The target is an SKP1-like protein from Amygdaloideae: MSSSASKSRVVRLRSANNEIFEVEEAIVALSEPIKNLIDVIGVNHVIPMPDVRSKTLAMVIEWCKYHAASDQGPRNTKELIKEWEEELDQADLVIDLLCTASFLCIKDLQDQMFQRVADLIKVKTLEEICELFHVKNDFSS

The starting binder is a nanobody, numbered sequentially along its chain: QVQLVESGGGLVQVGGSLRLSCVVSGSTFRYFSVGWYRQAPGKRREMVADIKSSGRTNYAGSVKGRFTISRDNAKKTSYLQMNNVKPEDTGVYYCRLNTFSGYWGQGTQVTVSS

Folding the sequences together gives this model.
Amino acid sequence: MSSSASKSRVVRLRSANNEIFEVEEAIVALSEPIKNLIDVIGVNHVIPMPDVRSKTLAMVIEWCKYHAASDQGPRNTKELIKEWEEELDQADLVIDLLCTASFLCIKDLQDQMFQRVADLIKVKTLEEICELFHVKNDFSS
Amino acid sequence: QVQLVESGGGLVQVGGSLRLSCVVSGSTFRYFSVGWYRQAPGKRREMVADIKSSGRTNYAGSVKGRFTISRDNAKKTSYLQMNNVKPEDTGVYYCRLNTFSGYWGQGTQVTVSS
Repeated sequence: MSSSASKSRVVRLRSANNEIFEVEEAIVALSEPIKNLIDVIGVNHVIPMPDVRSKTLAMVIEWCKYHAASDQGPRNTKELIKEWEEELDQADLVIDLLCTASFLCIKDLQDQMFQRVADLIKVKTLEEICELFHVKNDFSS
Repeated sequence: QVQLVESGGGLVQVGGSLRLSCVVSGSTFRYFSVGWYRQAPGKRREMVADIKSSGRTNYAGSVKGRFTISRDNAKKTSYLQMNNVKPEDTGVYYCRLNTFSGYWGQGTQVTVSS
């Protein structure tokens, strides 16, 4: 047993931008793949996230913090979620978060981002959707 | 581990100008928005302005056109330029990094006098 048994261990994640994010194990344990990897190799290795840019990783970690802190979080949890969602100022970030939540098996974040994508699409034409997500219209090729 | 230090408050005459600063320690500054809030005696804390990590800004209607929020990610600093100040602008001004922990500074007093 380490001398820091009263503290959660620190996990190091490396973004696609090569930035190191240090986060408590309890926060990232919401991701079953990360939890399982830590159980096998411990926390002394940096866990690479080669397809997750720094902004996306920062947002995922913040999302995990308020969900891991417990359902006893601040009385204004709805306001905290709203503030977090206000950082979603580009549709490509929403897609990045959806993909990352899927890769990390964080179901509640995945569901939240699926709903956000559905809401964005619901009122738009195909051309508007392609512009919003910076996607070329493959239907014309 | 995140600390915020507001500065630049003080006494200013009606119609005058003041520039507030908020220096943020920590590596997360560039990824999250910064908000400025104020609280007059006996009133609730209210949003004044915020600036997103992208640089996009938002202002309360009472200050739009008079106040300008900005940020310098290299210096980890947000600024609130207050022009044409009015007595209703009197209060303690706080900055906040919009993360889960909701870090706040200790505030800086702005007093508008005639």

All structures and outcomes here come from computation, not from experiment.

Changing S53->I in the binder's CDR2 loop yields a variant predicted to grip the target much less firmly than the starting design. The serine hydrogen-bonds to the target's K55 and E87, while the isoleucine variant has no reliable bound structure. A greasy, branched side chain probably suits these charged neighbours poorly. The starting design remains the incumbent, the best so far and the base for the next change.

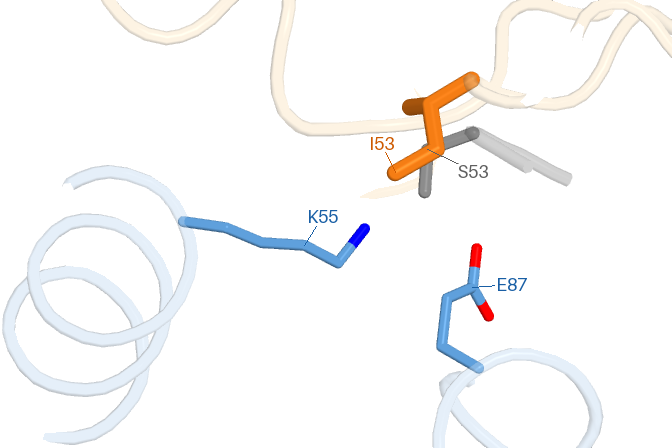
S53->I beside target K55 and E87, with the old side chain in gray, the new one in orange and target residues in blue. Here and below, any dashes link polar atoms that lie close in one sampled model; a bond that most other predictions lack is treated as absent in the text.

With R96->E in CDR3, modelled binding comes out far weaker than for the incumbent. R96 forms a salt bridge with target E83, and the variant cannot be placed on the target with confidence. Reversing the charge likely turns that attraction into repulsion, and the arginine stays.

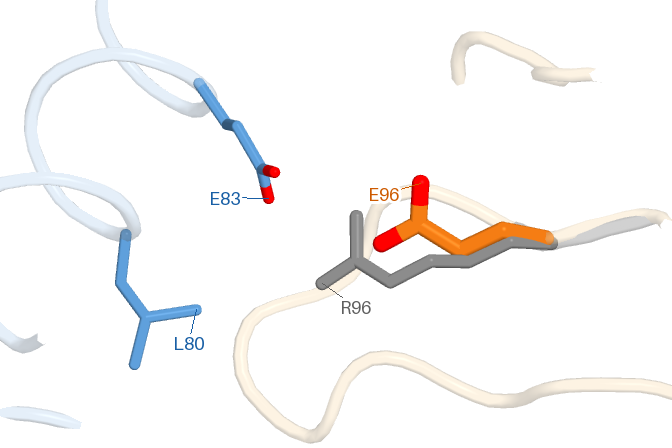
R96->E overlaid on the incumbent's pose, near target L80 and E83.

Consider N98->Q, also in CDR3, which improves predicted binding. The asparagine makes no consistent contact, but glutamine, longer by one methylene, rests against target E83. The extra reach seems to let a neutral, polar group meet this acidic surface. Binder D50 also ends up near target E86, an unfavourable pairing of like charges, yet the variant becomes the incumbent.

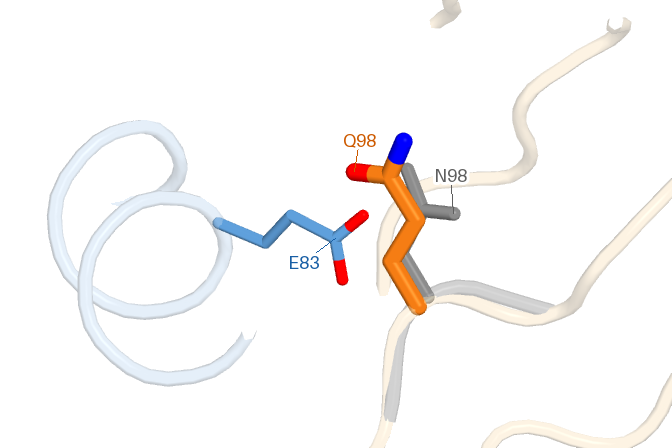
N98->Q next to target E83.

R56->H in CDR2 yields a binder expected to hold the target much less firmly. In the new incumbent, R56 lies against target D89 and forms a salt bridge with it. Histidine keeps no stable contact, plausibly because it is shorter and mostly uncharged, and the change is dropped.

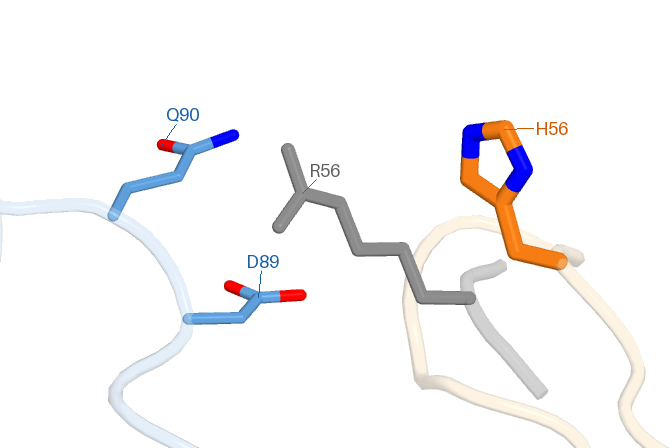
R56->H with target D89 and Q90.

With T99->V in CDR3, computed binding is weaker than for the incumbent. Threonine sits against target E62, whereas valine only grazes E62 and L80. The two side chains have nearly the same shape, which suggests that threonine's hydroxyl helps it settle here. T99 is kept.

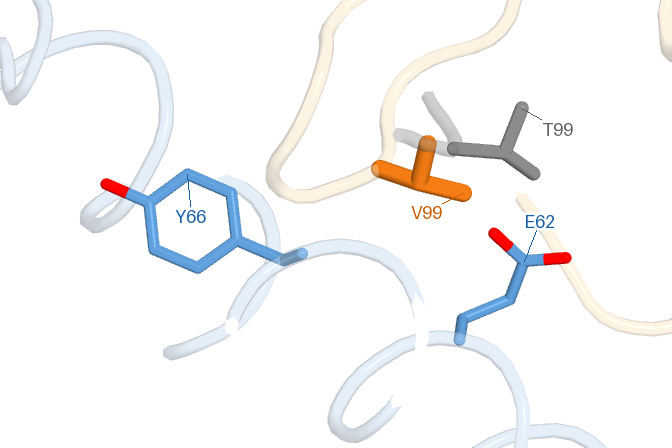
T99->V near target E62 and Y66.

Take S101->T, further along CDR3, which sharply worsens predicted binding. The serine only brushes target R75, and threonine has no lasting contact. So small a difference does not explain so large a drop, but the serine stays.

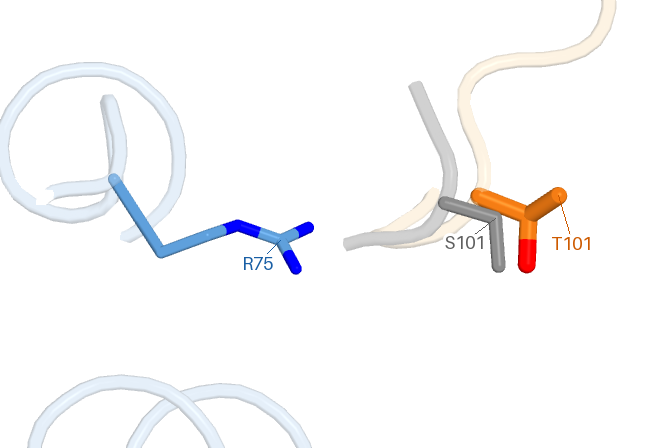
S101->T beside target R75.

K52->R in CDR2 gives a binder modelled to grip about as firmly as the incumbent. Both side chains lie against target E86, and arginine adds a salt bridge to it. Meanwhile, binder R56 loses its salt bridge to target D89. The gain and loss may cancel, and the incumbent keeps its lysine.

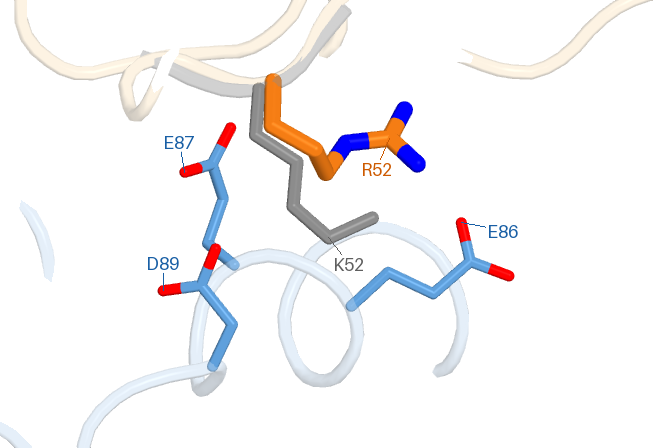
K52->R with target E86, E87 and D89.

With G102->W in CDR3, predicted binding comes out far weaker. Glycine makes only glancing contact with target R75, and no convincing complex emerges with tryptophan. The loop may lack room for the large ring, or may need glycine's flexibility. The change is discarded.

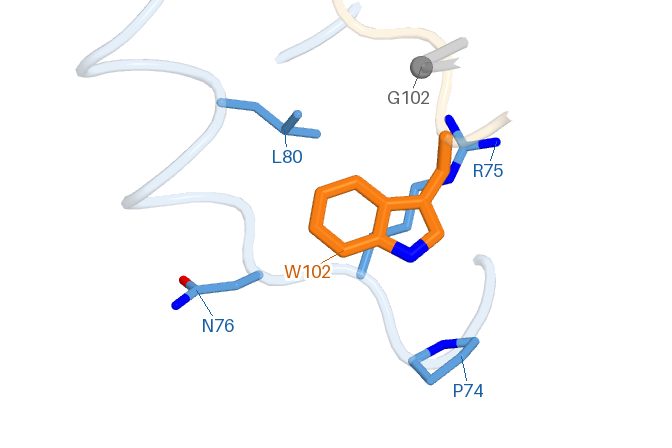
G102->W overlaid on the incumbent's pose, among target P74, R75, N76 and L80.

Consider S33->G in CDR1, which greatly improves predicted binding. In the incumbent, the serine side chain hydrogen-bonds to target E87, while glycine bonds to the same residue through its backbone. Removing the side chain may let the glutamate settle more comfortably against the main chain. This variant, which also carries Q98, becomes the incumbent.

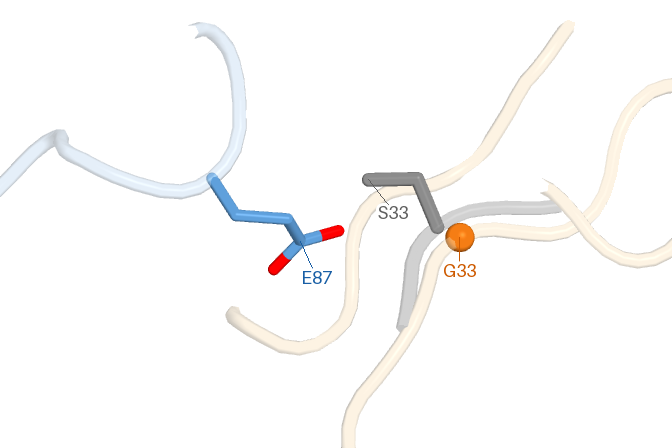
S33->G next to target E87.

Y31->R in CDR1 yields a binder computed to grip much less firmly than the incumbent. The tyrosine spreads across target E19, F21, S54, K55 and A58, hydrogen-bonding to E19 and, through its backbone, to K55. With arginine, the binding mode is uncertain. Although it could in principle pair with E19, it probably cannot replace the ring's broad surface, and K55 may repel it. Y31 stays.

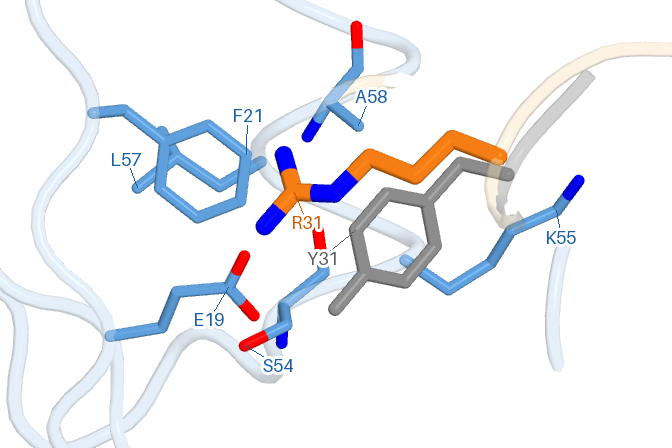
Y31->R overlaid on the incumbent's pose, with target E19, F21, S54, K55 and A58.

With R56->I, modelled binding is far weaker. The incumbent's arginine now hydrogen-bonds to the backbone of target E86 as well as pairing with D89. Isoleucine's side chain can do neither, which may be why the variant finds no dependable position on the target. It is set aside.

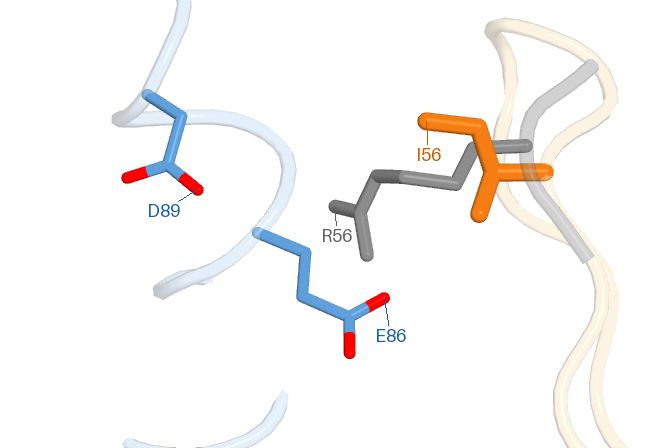
R56->I near target E86 and D89.

Take G33->N, which greatly worsens expected binding. Glycine's backbone bonds to target E87, but the asparagine variant has no trustworthy bound structure. Even a polar side chain may crowd that close approach, and glycine is retained.

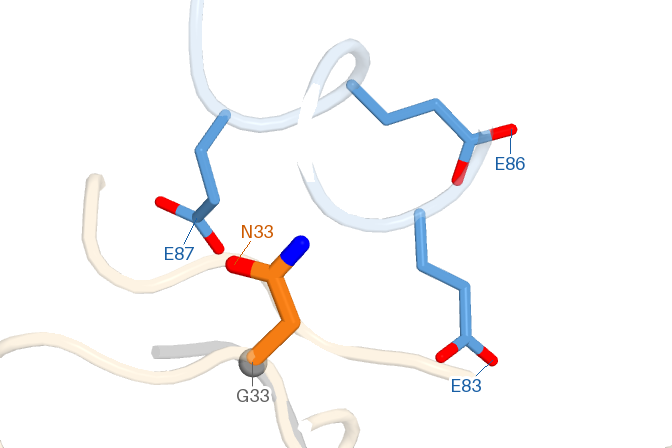
G33->N overlaid on the incumbent's pose, beside target E83, E86 and E87.

T99->P produces a binder predicted to hold on much less firmly. Where threonine meets target E62, proline lies against L80, E83 and W84. Other binder residues adjust too: R30 gains a salt bridge to target E19 as Y31 stops packing there, and F100 now leans on target E62 but loses its backbone hydrogen bond to it, along with its contact with A69. Proline's rigid ring probably reshapes CDR3 at a cost the new contacts do not repay. The incumbent stands.

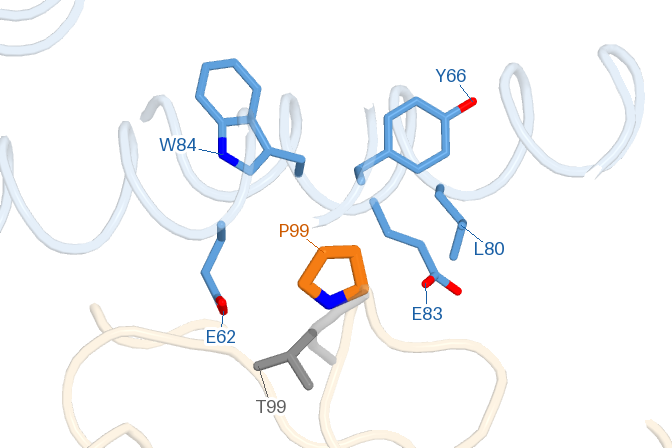
T99->P among target E62, Y66, L80, E83 and W84.

With G33->P, computed binding comes out far weaker, and no clear binding mode is found. Proline lacks the backbone NH that glycine can offer target E87, and it also adds bulk and stiffness. Any of these could be responsible, and G33 remains.

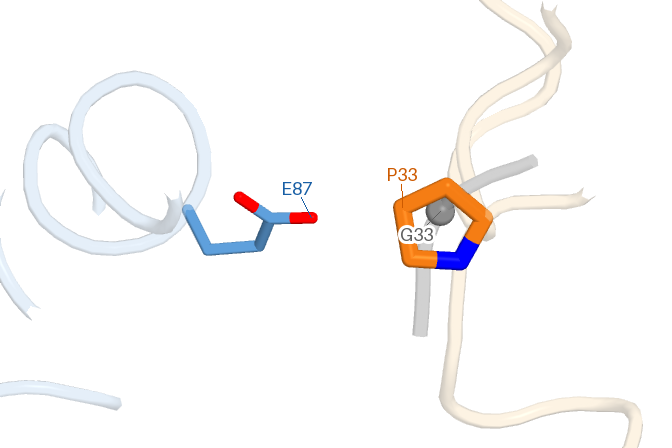
G33->P beside target E87.

Consider R56->Y, which worsens predicted binding. Tyrosine makes no persistent contact in place of arginine's bonds to target D89 and the E86 backbone. Together with histidine and isoleucine, it suggests that this position needs a long, positively charged side chain more than it needs bulk. R56 is kept.

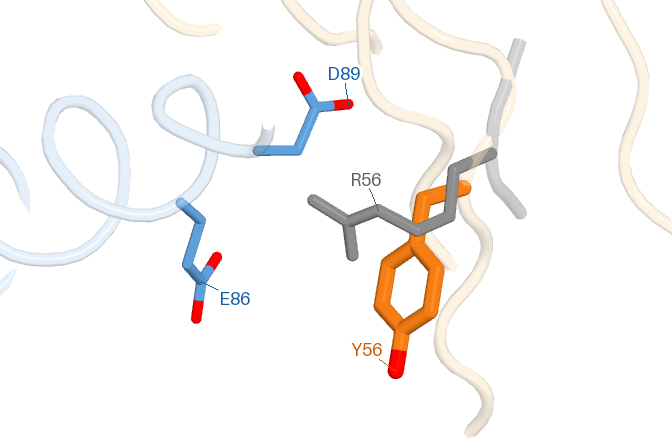
R56->Y with target E86 and D89.

F100->L in CDR3 yields a binder modelled to grip less firmly. Phenylalanine nestles against target K65, Y66, A69 and L80. Leucine keeps the backbone hydrogen bond to target E62 and touches E62, Y66, L80, I81 and W84. Elsewhere, binder Y37 gains a hydrogen bond to target E83, while binder S54 loses its bond to target D89. The flat ring may fit this helical patch better, though the more distant shifts could also matter. The phenylalanine stays.

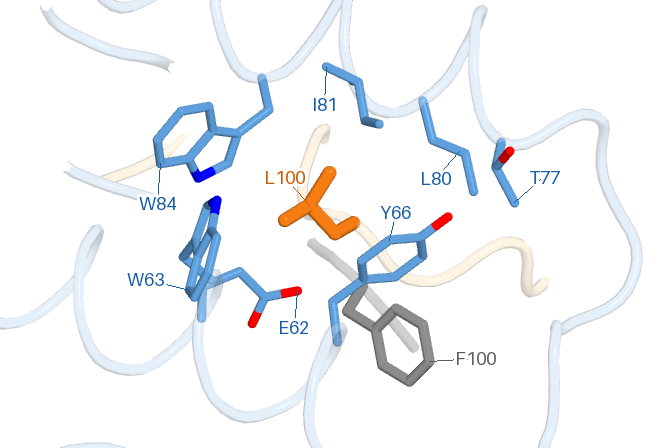
F100->L among target E62, Y66, L80, I81 and W84.

With G33->H, predicted binding is far weaker than for the incumbent. Glycine's backbone bond to target E87 gives way to a complex that cannot be modelled reliably, and the change is dropped. Since serine, asparagine, proline and histidine all trail glycine, the position probably has little room for a side chain.

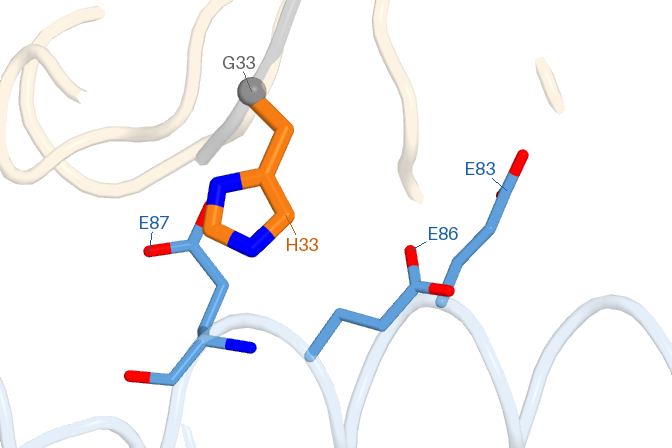
G33->H overlaid on the incumbent's pose, near target E83, E86 and E87.

The best design overall carries N98->Q and S33->G and is predicted to bind far better than the start, with a confidently modelled interface: QVQLVESGGGLVQVGGSLRLSCVVSGSTFRYFGVGWYRQAPGKRREMVADIKSSGRTNYAGSVKGRFTISRDNAKKTSYLQMNNVKPEDTGVYYCRLQTFSGYWGQGTQVTVSS

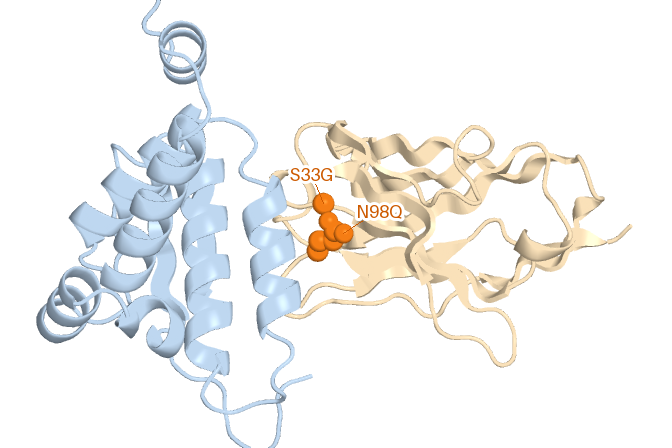
The whole final complex, with the target in pale blue, the binder in pale orange and the changes N98->Q and S33->G as orange spheres.

Against this target, the predictions favor a binder that meets the acidic stretch of E83, E86, E87 and D89 with positive charges and hydrogen-bond donors. Binder R96 pairs with target E83, K52 with E86 and R56 with D89, and arginine serves about as well as lysine at position 52. The small hydroxyl side chains of binder S53 and S54 reach target E87 and D89, respectively. Glutamine at 98 has the length to touch target E83, and glycine at 33 presents bare backbone to E87.

Beyond that stretch, the predictions favor aromatic rings: binder Y31 against the target's E19, F21 and the helix around K55, and binder F100 against the helical patch around Y66 and L80. Binder F32 and T99 support them by packing against target E62. The changes to avoid are reversing the charge at binder position 96, removing it at 56, trading the hydroxyl at 53 or 99 for hydrocarbon, giving up the rings at 31 and 100, putting proline at 33 or 99, and adding bulk at 33, 101 or 102.